A tyrosine stands out at this site on Drosophila tetratricopeptide repeat protein 12, offering a binder both a ring to lean on and a hydroxyl for hydrogen bonding.

The target sequence: MSAYVHTELHEDFLQKPSKVDDTIRLLHEIAKAAKEKSEVDISAGVTDTSFMVMNRLEKKSSIRRSTIKFRNLDQMTFMRQIDVSNEERRKARLERMAVANSYRRLGNMEYRRNNYDKAIEFYTSGLNYIVDSPVLFVNRSLCNIKKREYKHALLDLDYVLNKLDEHCLRALLYKAGTLKRMNNEAGFEECVANALRYNRSKKDYIEYFLDKMRSDF

The starting design, a 71-residue minibinder: MLEVIARAIAILYELKVVDKAGDEEGIKEAVEKMKIQLQVIAEGAKIDPSNSAFYKVAYDTLKQTYNDYSS

That tyrosine, target Tyr103, meets the binder's third helix, while the binder's first helix follows the target from Val20 to Lys35. Nothing here is measured in a laboratory: all structures are computed, and each effect is judged from the modelled interface.

Round 1: what does p.Tyr13Phe + p.Leu15Met + p.Lys56Leu do to the starting binder?

Prediction: The set is computed to be about neutral. In the first helix, binder Phe13 rests on target Ile24 as tyrosine does, suggesting that the hydroxyl adds little here. Binder positions 15 and 56 only graze the target, before and after. The starting design remains the running best.

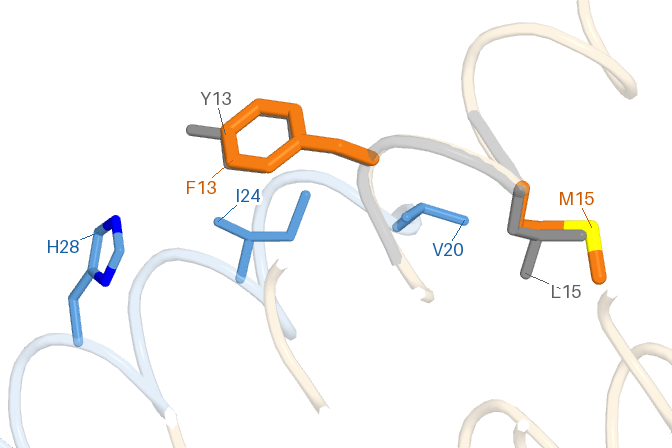
Binder p.Tyr13Phe + p.Leu15Met, with old side chains gray, new ones orange, and target Val20, Ile24 and His28 blue. Dashes in these pictures mark polar contacts in a single prediction; the text counts only contacts that most of the models share.

Round 2: how does p.Thr65Leu fare in the third helix?

Prediction: It is predicted to stabilize the complex greatly. Threonine hydrogen-bonds to target Thr23, whereas leucine nestles against target Lys19, Val20 and Thr23. Covering their nonpolar surfaces probably outweighs the lost bond. Binder Gln64 also switches its hydrogen bonding from target Glu110 to Lys19 and Thr23. The substitution is kept.

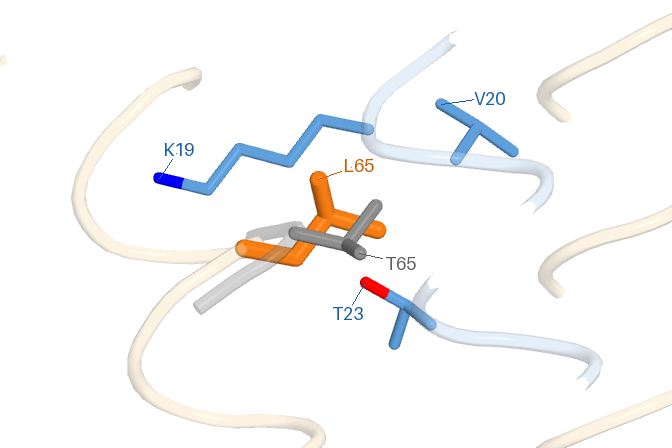
Binder p.Thr65Leu beside target Lys19, Val20 and Thr23.

Round 3: what follows from p.Ile9Asp + p.Phe54His + p.Val57Leu + p.Asp68Asn?

Prediction: The combination is computed to be strongly unfavorable and is dropped. No reliable binding arrangement emerges, so its contacts are unknown. In the running best, binder Ile9 covers target Leu27 and His28, and binder Phe54 lies on a patch including target Ala33, Ala34 and Val99. Polar replacements plausibly suit these surfaces poorly, though no substitution can be singled out.

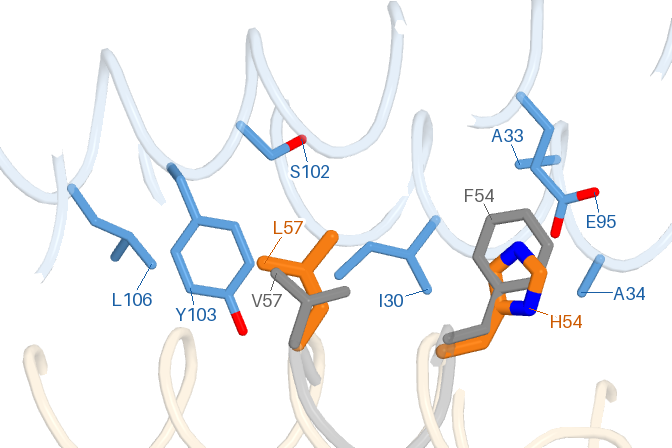
Binder p.Phe54His + p.Val57Leu with target Ile30, Ala33, Ala34 and Tyr103.

Round 4: how does the first helix take p.Ile9Glu + p.Leu12Glu + p.Lys16Arg?

Prediction: These substitutions are predicted to destabilize the complex severely, and the running best stands. The variant cannot be placed with confidence. Binder Ile9 and Leu12 ordinarily cover target Thr23, Ile24, Leu27 and His28, and burying carboxylates there would probably be costly. Arginine preserves the charge that pairs binder Lys16 with target Asp21.

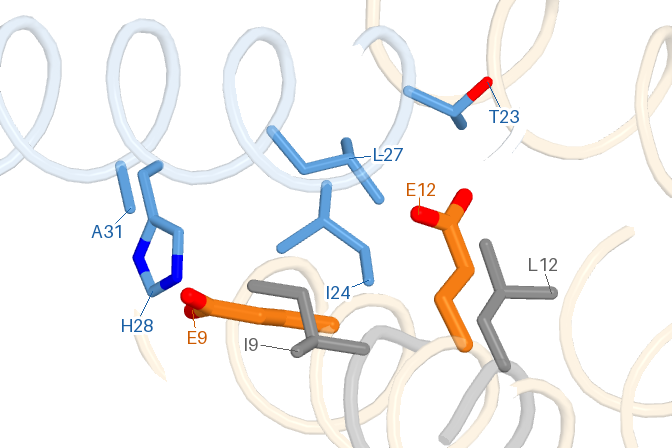
Binder p.Ile9Glu + p.Leu12Glu with target Thr23, Ile24, Leu27 and His28.

Round 5: what about p.Val57Leu + p.Ala58Lys + p.Asp68Arg in the third helix?

Prediction: Computed to be highly unfavorable, this set is discarded. Without a dependable structure, explanations are tentative. Leucine may crowd the valine's space by target Ile30 and Tyr103, lysine brings charge near target Leu27, and arginine removes the acid that pairs with target Lys19.

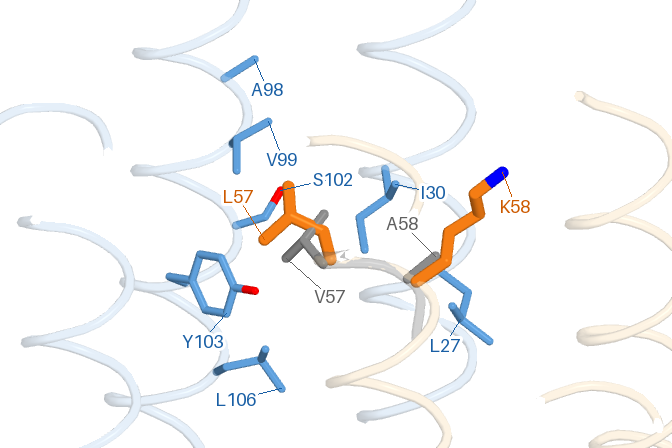
Binder p.Val57Leu + p.Ala58Lys, laid onto the earlier design's pose, near target Leu27, Ile30 and Tyr103.

Round 6: what is the effect of p.Lys16Arg + p.Leu62Phe + p.Gln64Ser?

Prediction: Together they are predicted to stabilize the complex, and all enter the running best. Binder Arg16 keeps the salt bridge to target Asp21 and adds contact with Val20. Binder Phe62 just reaches target Leu27, where leucine has no steady partner. Binder Ser64 gives up glutamine's contacts with target Thr23 and Phe122, but hydrogen-bonds to Lys19 and Glu110. Elsewhere, binder Tyr13 gains a hydrogen bond to target His28. Better polar pairing may contribute, but the credit cannot be divided.

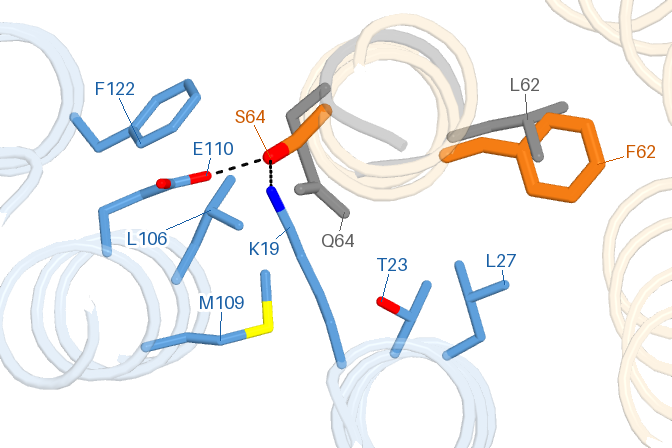
Binder p.Gln64Ser + p.Leu62Phe with target Lys19, Thr23, Leu27 and Glu110.

Round 7: where does p.Arg16Lys + p.Ser64Met + p.Leu65Thr lead?

Prediction: The result is computed to be unfavorable and is not kept. Binder Lys16 still pairs with target Asp21. Binder Met64 trades serine's hydrogen bonds for packing against target Leu106, Met109 and Glu110, while binder Thr65 bonds to target Thr23 but leaves Lys19 and Val20. Given round 2, losing the leucine is a likely cost.

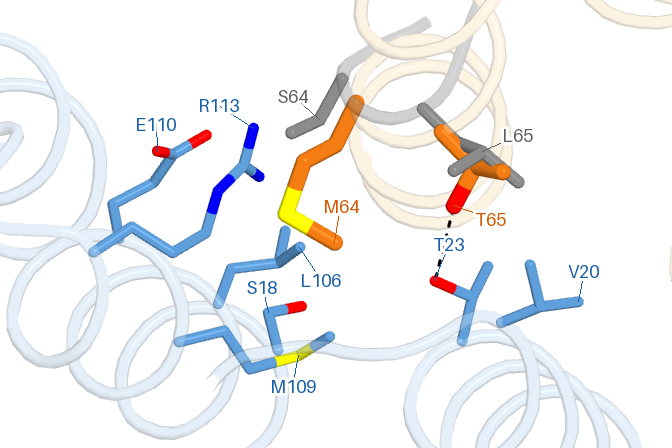
Binder p.Ser64Met + p.Leu65Thr with target Val20, Thr23, Met109 and Glu110.

Round 8: what does one extra carbon do in p.Val57Ile?

Prediction: It is predicted to destabilize the complex, so valine stays. Isoleucine still meets target Ile30, Ser102 and Tyr103 but loses Val99. Both side chains are nonpolar and beta-branched, so the difference probably reflects a snug space that suits the smaller one.

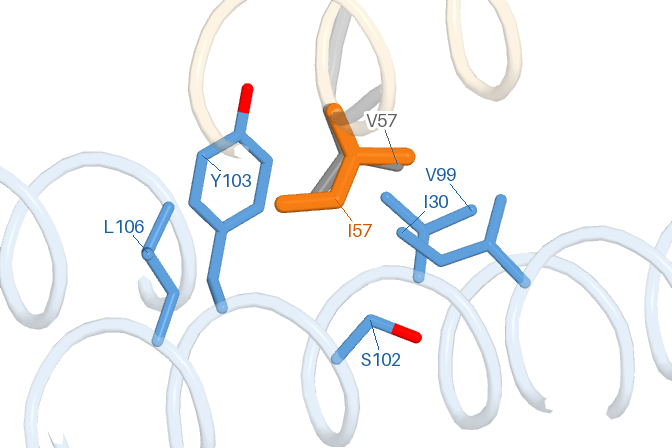
Binder p.Val57Ile among target Ile30, Val99, Ser102 and Tyr103.

Round 9: how does p.Tyr13Asn + p.Ala58Leu + p.Leu65Tyr compare?

Prediction: It is computed to be very unfavorable, leaving the running best unchanged. Binder Asn13 loses the hydrogen bond to target His28 and hardly reaches Ile24. Binder Leu58, like alanine, only skims the target. Binder Tyr65 retains target Lys19 and Val20 but loses Thr23, perhaps because a flat ring fits less well than leucine.

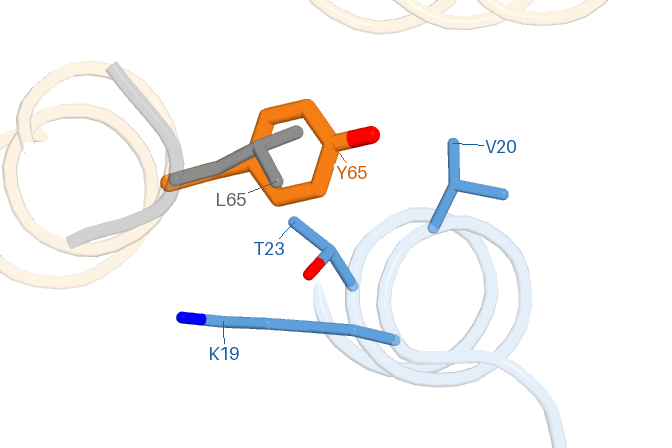
Binder p.Leu65Tyr beside target Lys19, Val20 and Thr23.

Round 10: what happens with p.Asp60Tyr, midway along the third helix?

Prediction: This substitution is predicted to destabilize the complex greatly and is set aside. Aspartate hydrogen-bonds to target Tyr103 and lies against it and Phe122. The new ring touches target Leu106 and Phe122 but abandons Tyr103, and binder Ser64 loses its bonds to target Lys19. A small hydrogen-bond acceptor seems to serve better here than aromatic bulk.

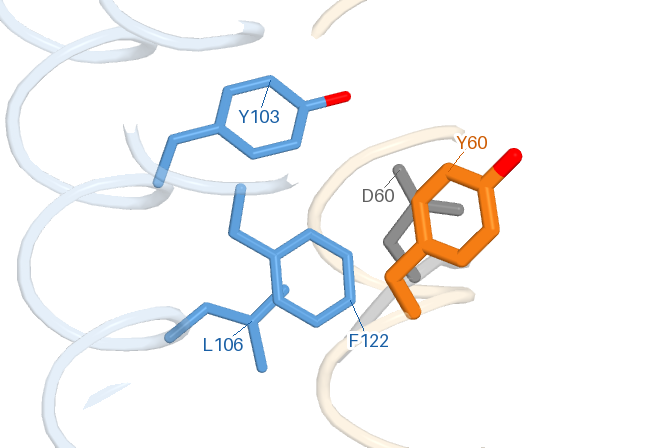
Binder p.Asp60Tyr with target Tyr103, Leu106 and Phe122.

Round 11: what comes of p.Arg16Lys + p.Val17Ala + p.Glu29Arg + p.Gln39Glu, across the first and second helices?

Prediction: The group is computed to be favorable and is carried forward. Binder Lys16 keeps the salt bridge to target Asp21 but lacks arginine's contact with Val20. The other positions have no steady target partner before or after, and binder Tyr13 and Tyr69 let go of target His28 and Val20, respectively. The contacts do not explain this gain.

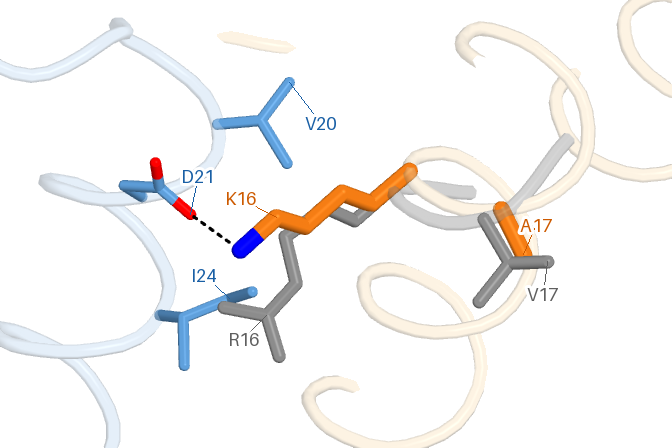
Binder p.Arg16Lys + p.Val17Ala near target Val20, Asp21 and Ile24.

Round 12: how does the third helix respond to p.Ala58Ser + p.Leu65Val + p.Asp68Asn?

Prediction: These changes are predicted to destabilize the complex, and none is retained. Binder Val65 keeps leucine's partners, and binder position 58 stays marginal. Neutral Asn68, however, cannot form aspartate's salt bridge to target Lys19, and binder Ser64 loses side-chain bonds to target Lys19 and Glu110. That thinner polar network may be responsible.

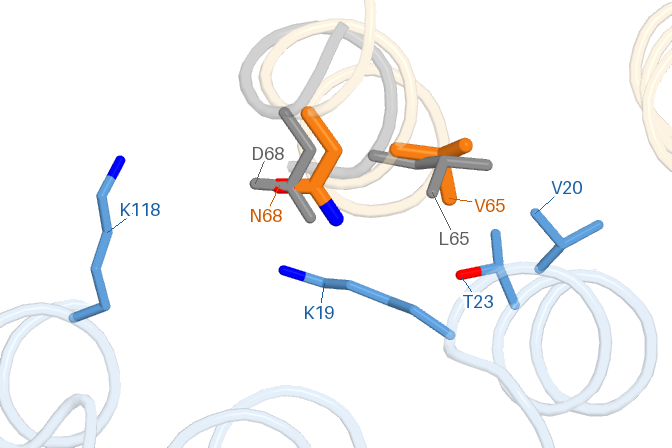
Binder p.Leu65Val + p.Asp68Asn with target Lys19, Val20 and Thr23.

Round 13: what should we expect of p.Tyr13Glu + p.Ser50Glu + p.Ala58Leu?

Prediction: Computed stability is essentially unchanged, so the running best holds. Binder Glu13 still leans on target Ile24, and binder Leu58 makes only glancing contact. In the binder's loop, Glu50 sits near the like charge of target Asp41 but keeps the hydrogen bond to target Lys37, presumably because that bond uses the backbone.

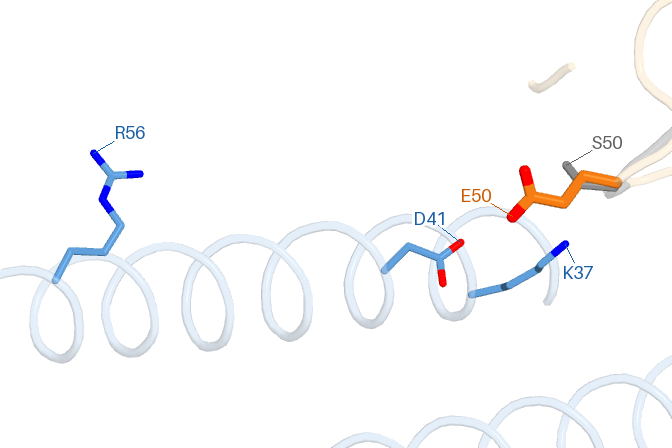
Binder p.Ser50Glu near target Lys37, Asp41 and Arg56.

Round 14: how does p.Met1Phe + p.Ile9Val + p.Leu15Trp + p.Ala53Met turn out?

Prediction: The combination is computed to be unfavorable and is left behind. Binder Phe1 adds target Ile30, binder Trp15 settles onto target Val20, and binder Val9 keeps isoleucine's partners. Binder Met53 reaches target Glu95 as binder Phe54 loses it. The larger side chains may disturb existing packing, but the contacts reveal no clear cause.

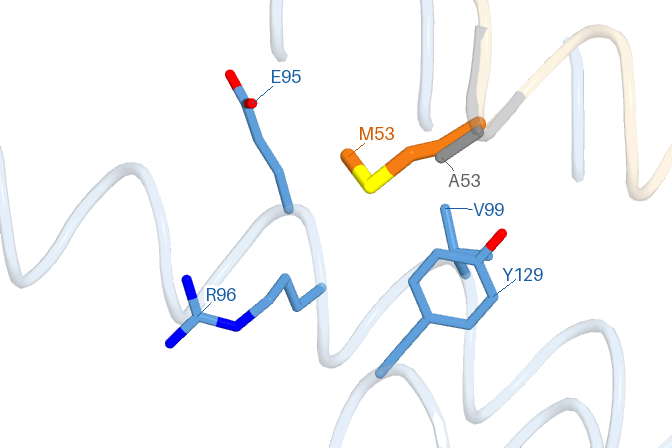
Binder p.Ala53Met with target Glu95, Val99 and Tyr129.

Round 15: what results from p.Leu15Asp + p.Lys16Arg + p.Asn51Asp + p.Phe62Tyr?

Prediction: The set is predicted to destabilize the complex sharply and is not adopted. It yields no trustworthy placement. In the running best, binder Asn51 hydrogen-bonds to target Lys37, while binder Leu15 and Phe62 merely brush the target. Making those nonpolar residues more polar might upset the binder's own fold, though this is conjecture.

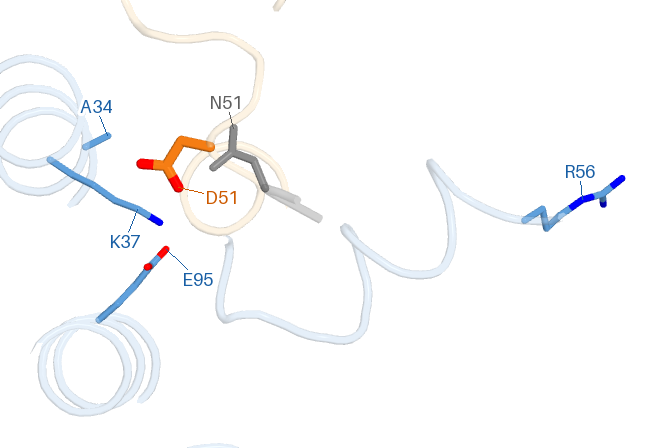
Binder p.Asn51Asp with target Ala34, Lys37, Arg56 and Glu95.

The overall best is the round 11 design, predicted to form a far more stable complex than the starting binder. It carries p.Val17Ala + p.Glu29Arg + p.Gln39Glu + p.Leu62Phe + p.Gln64Ser + p.Thr65Leu.

Its sequence: MLEVIARAIAILYELKAVDKAGDEEGIKRAVEKMKIQLEVIAEGAKIDPSNSAFYKVAYDTFKSLYNDYSS

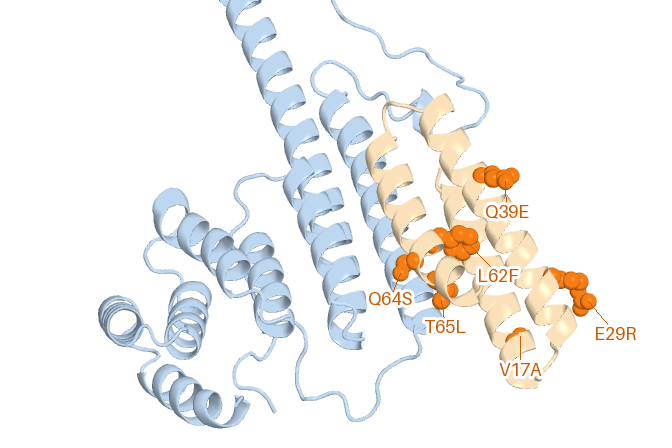
The whole final complex, with the target pale blue, the binder pale orange and side chains that differ from the start as orange spheres.

For this target, the predictions favor closely fitted nonpolar side chains alongside specific polar partners. Single substitutions give the clearest guidance: leucine at binder position 65 against target Lys19, Val20 and Thr23, compact valine at binder 57 beside target Ile30 and Val99, and aspartate at binder 60 to bond with target Tyr103.

Less directly, they favor keeping binder Ile9, Leu12 and Phe54 nonpolar, with serine at 64 and aspartate at 68 to engage target Lys19. Either lysine or arginine at binder 16 can pair with target Asp21, and binder 13 appears fairly tolerant. The predictions argue against acids on the first helix's nonpolar face, extra bulk at binder 57, an aromatic ring in place of binder Asp60, and removing the partners of target Lys19.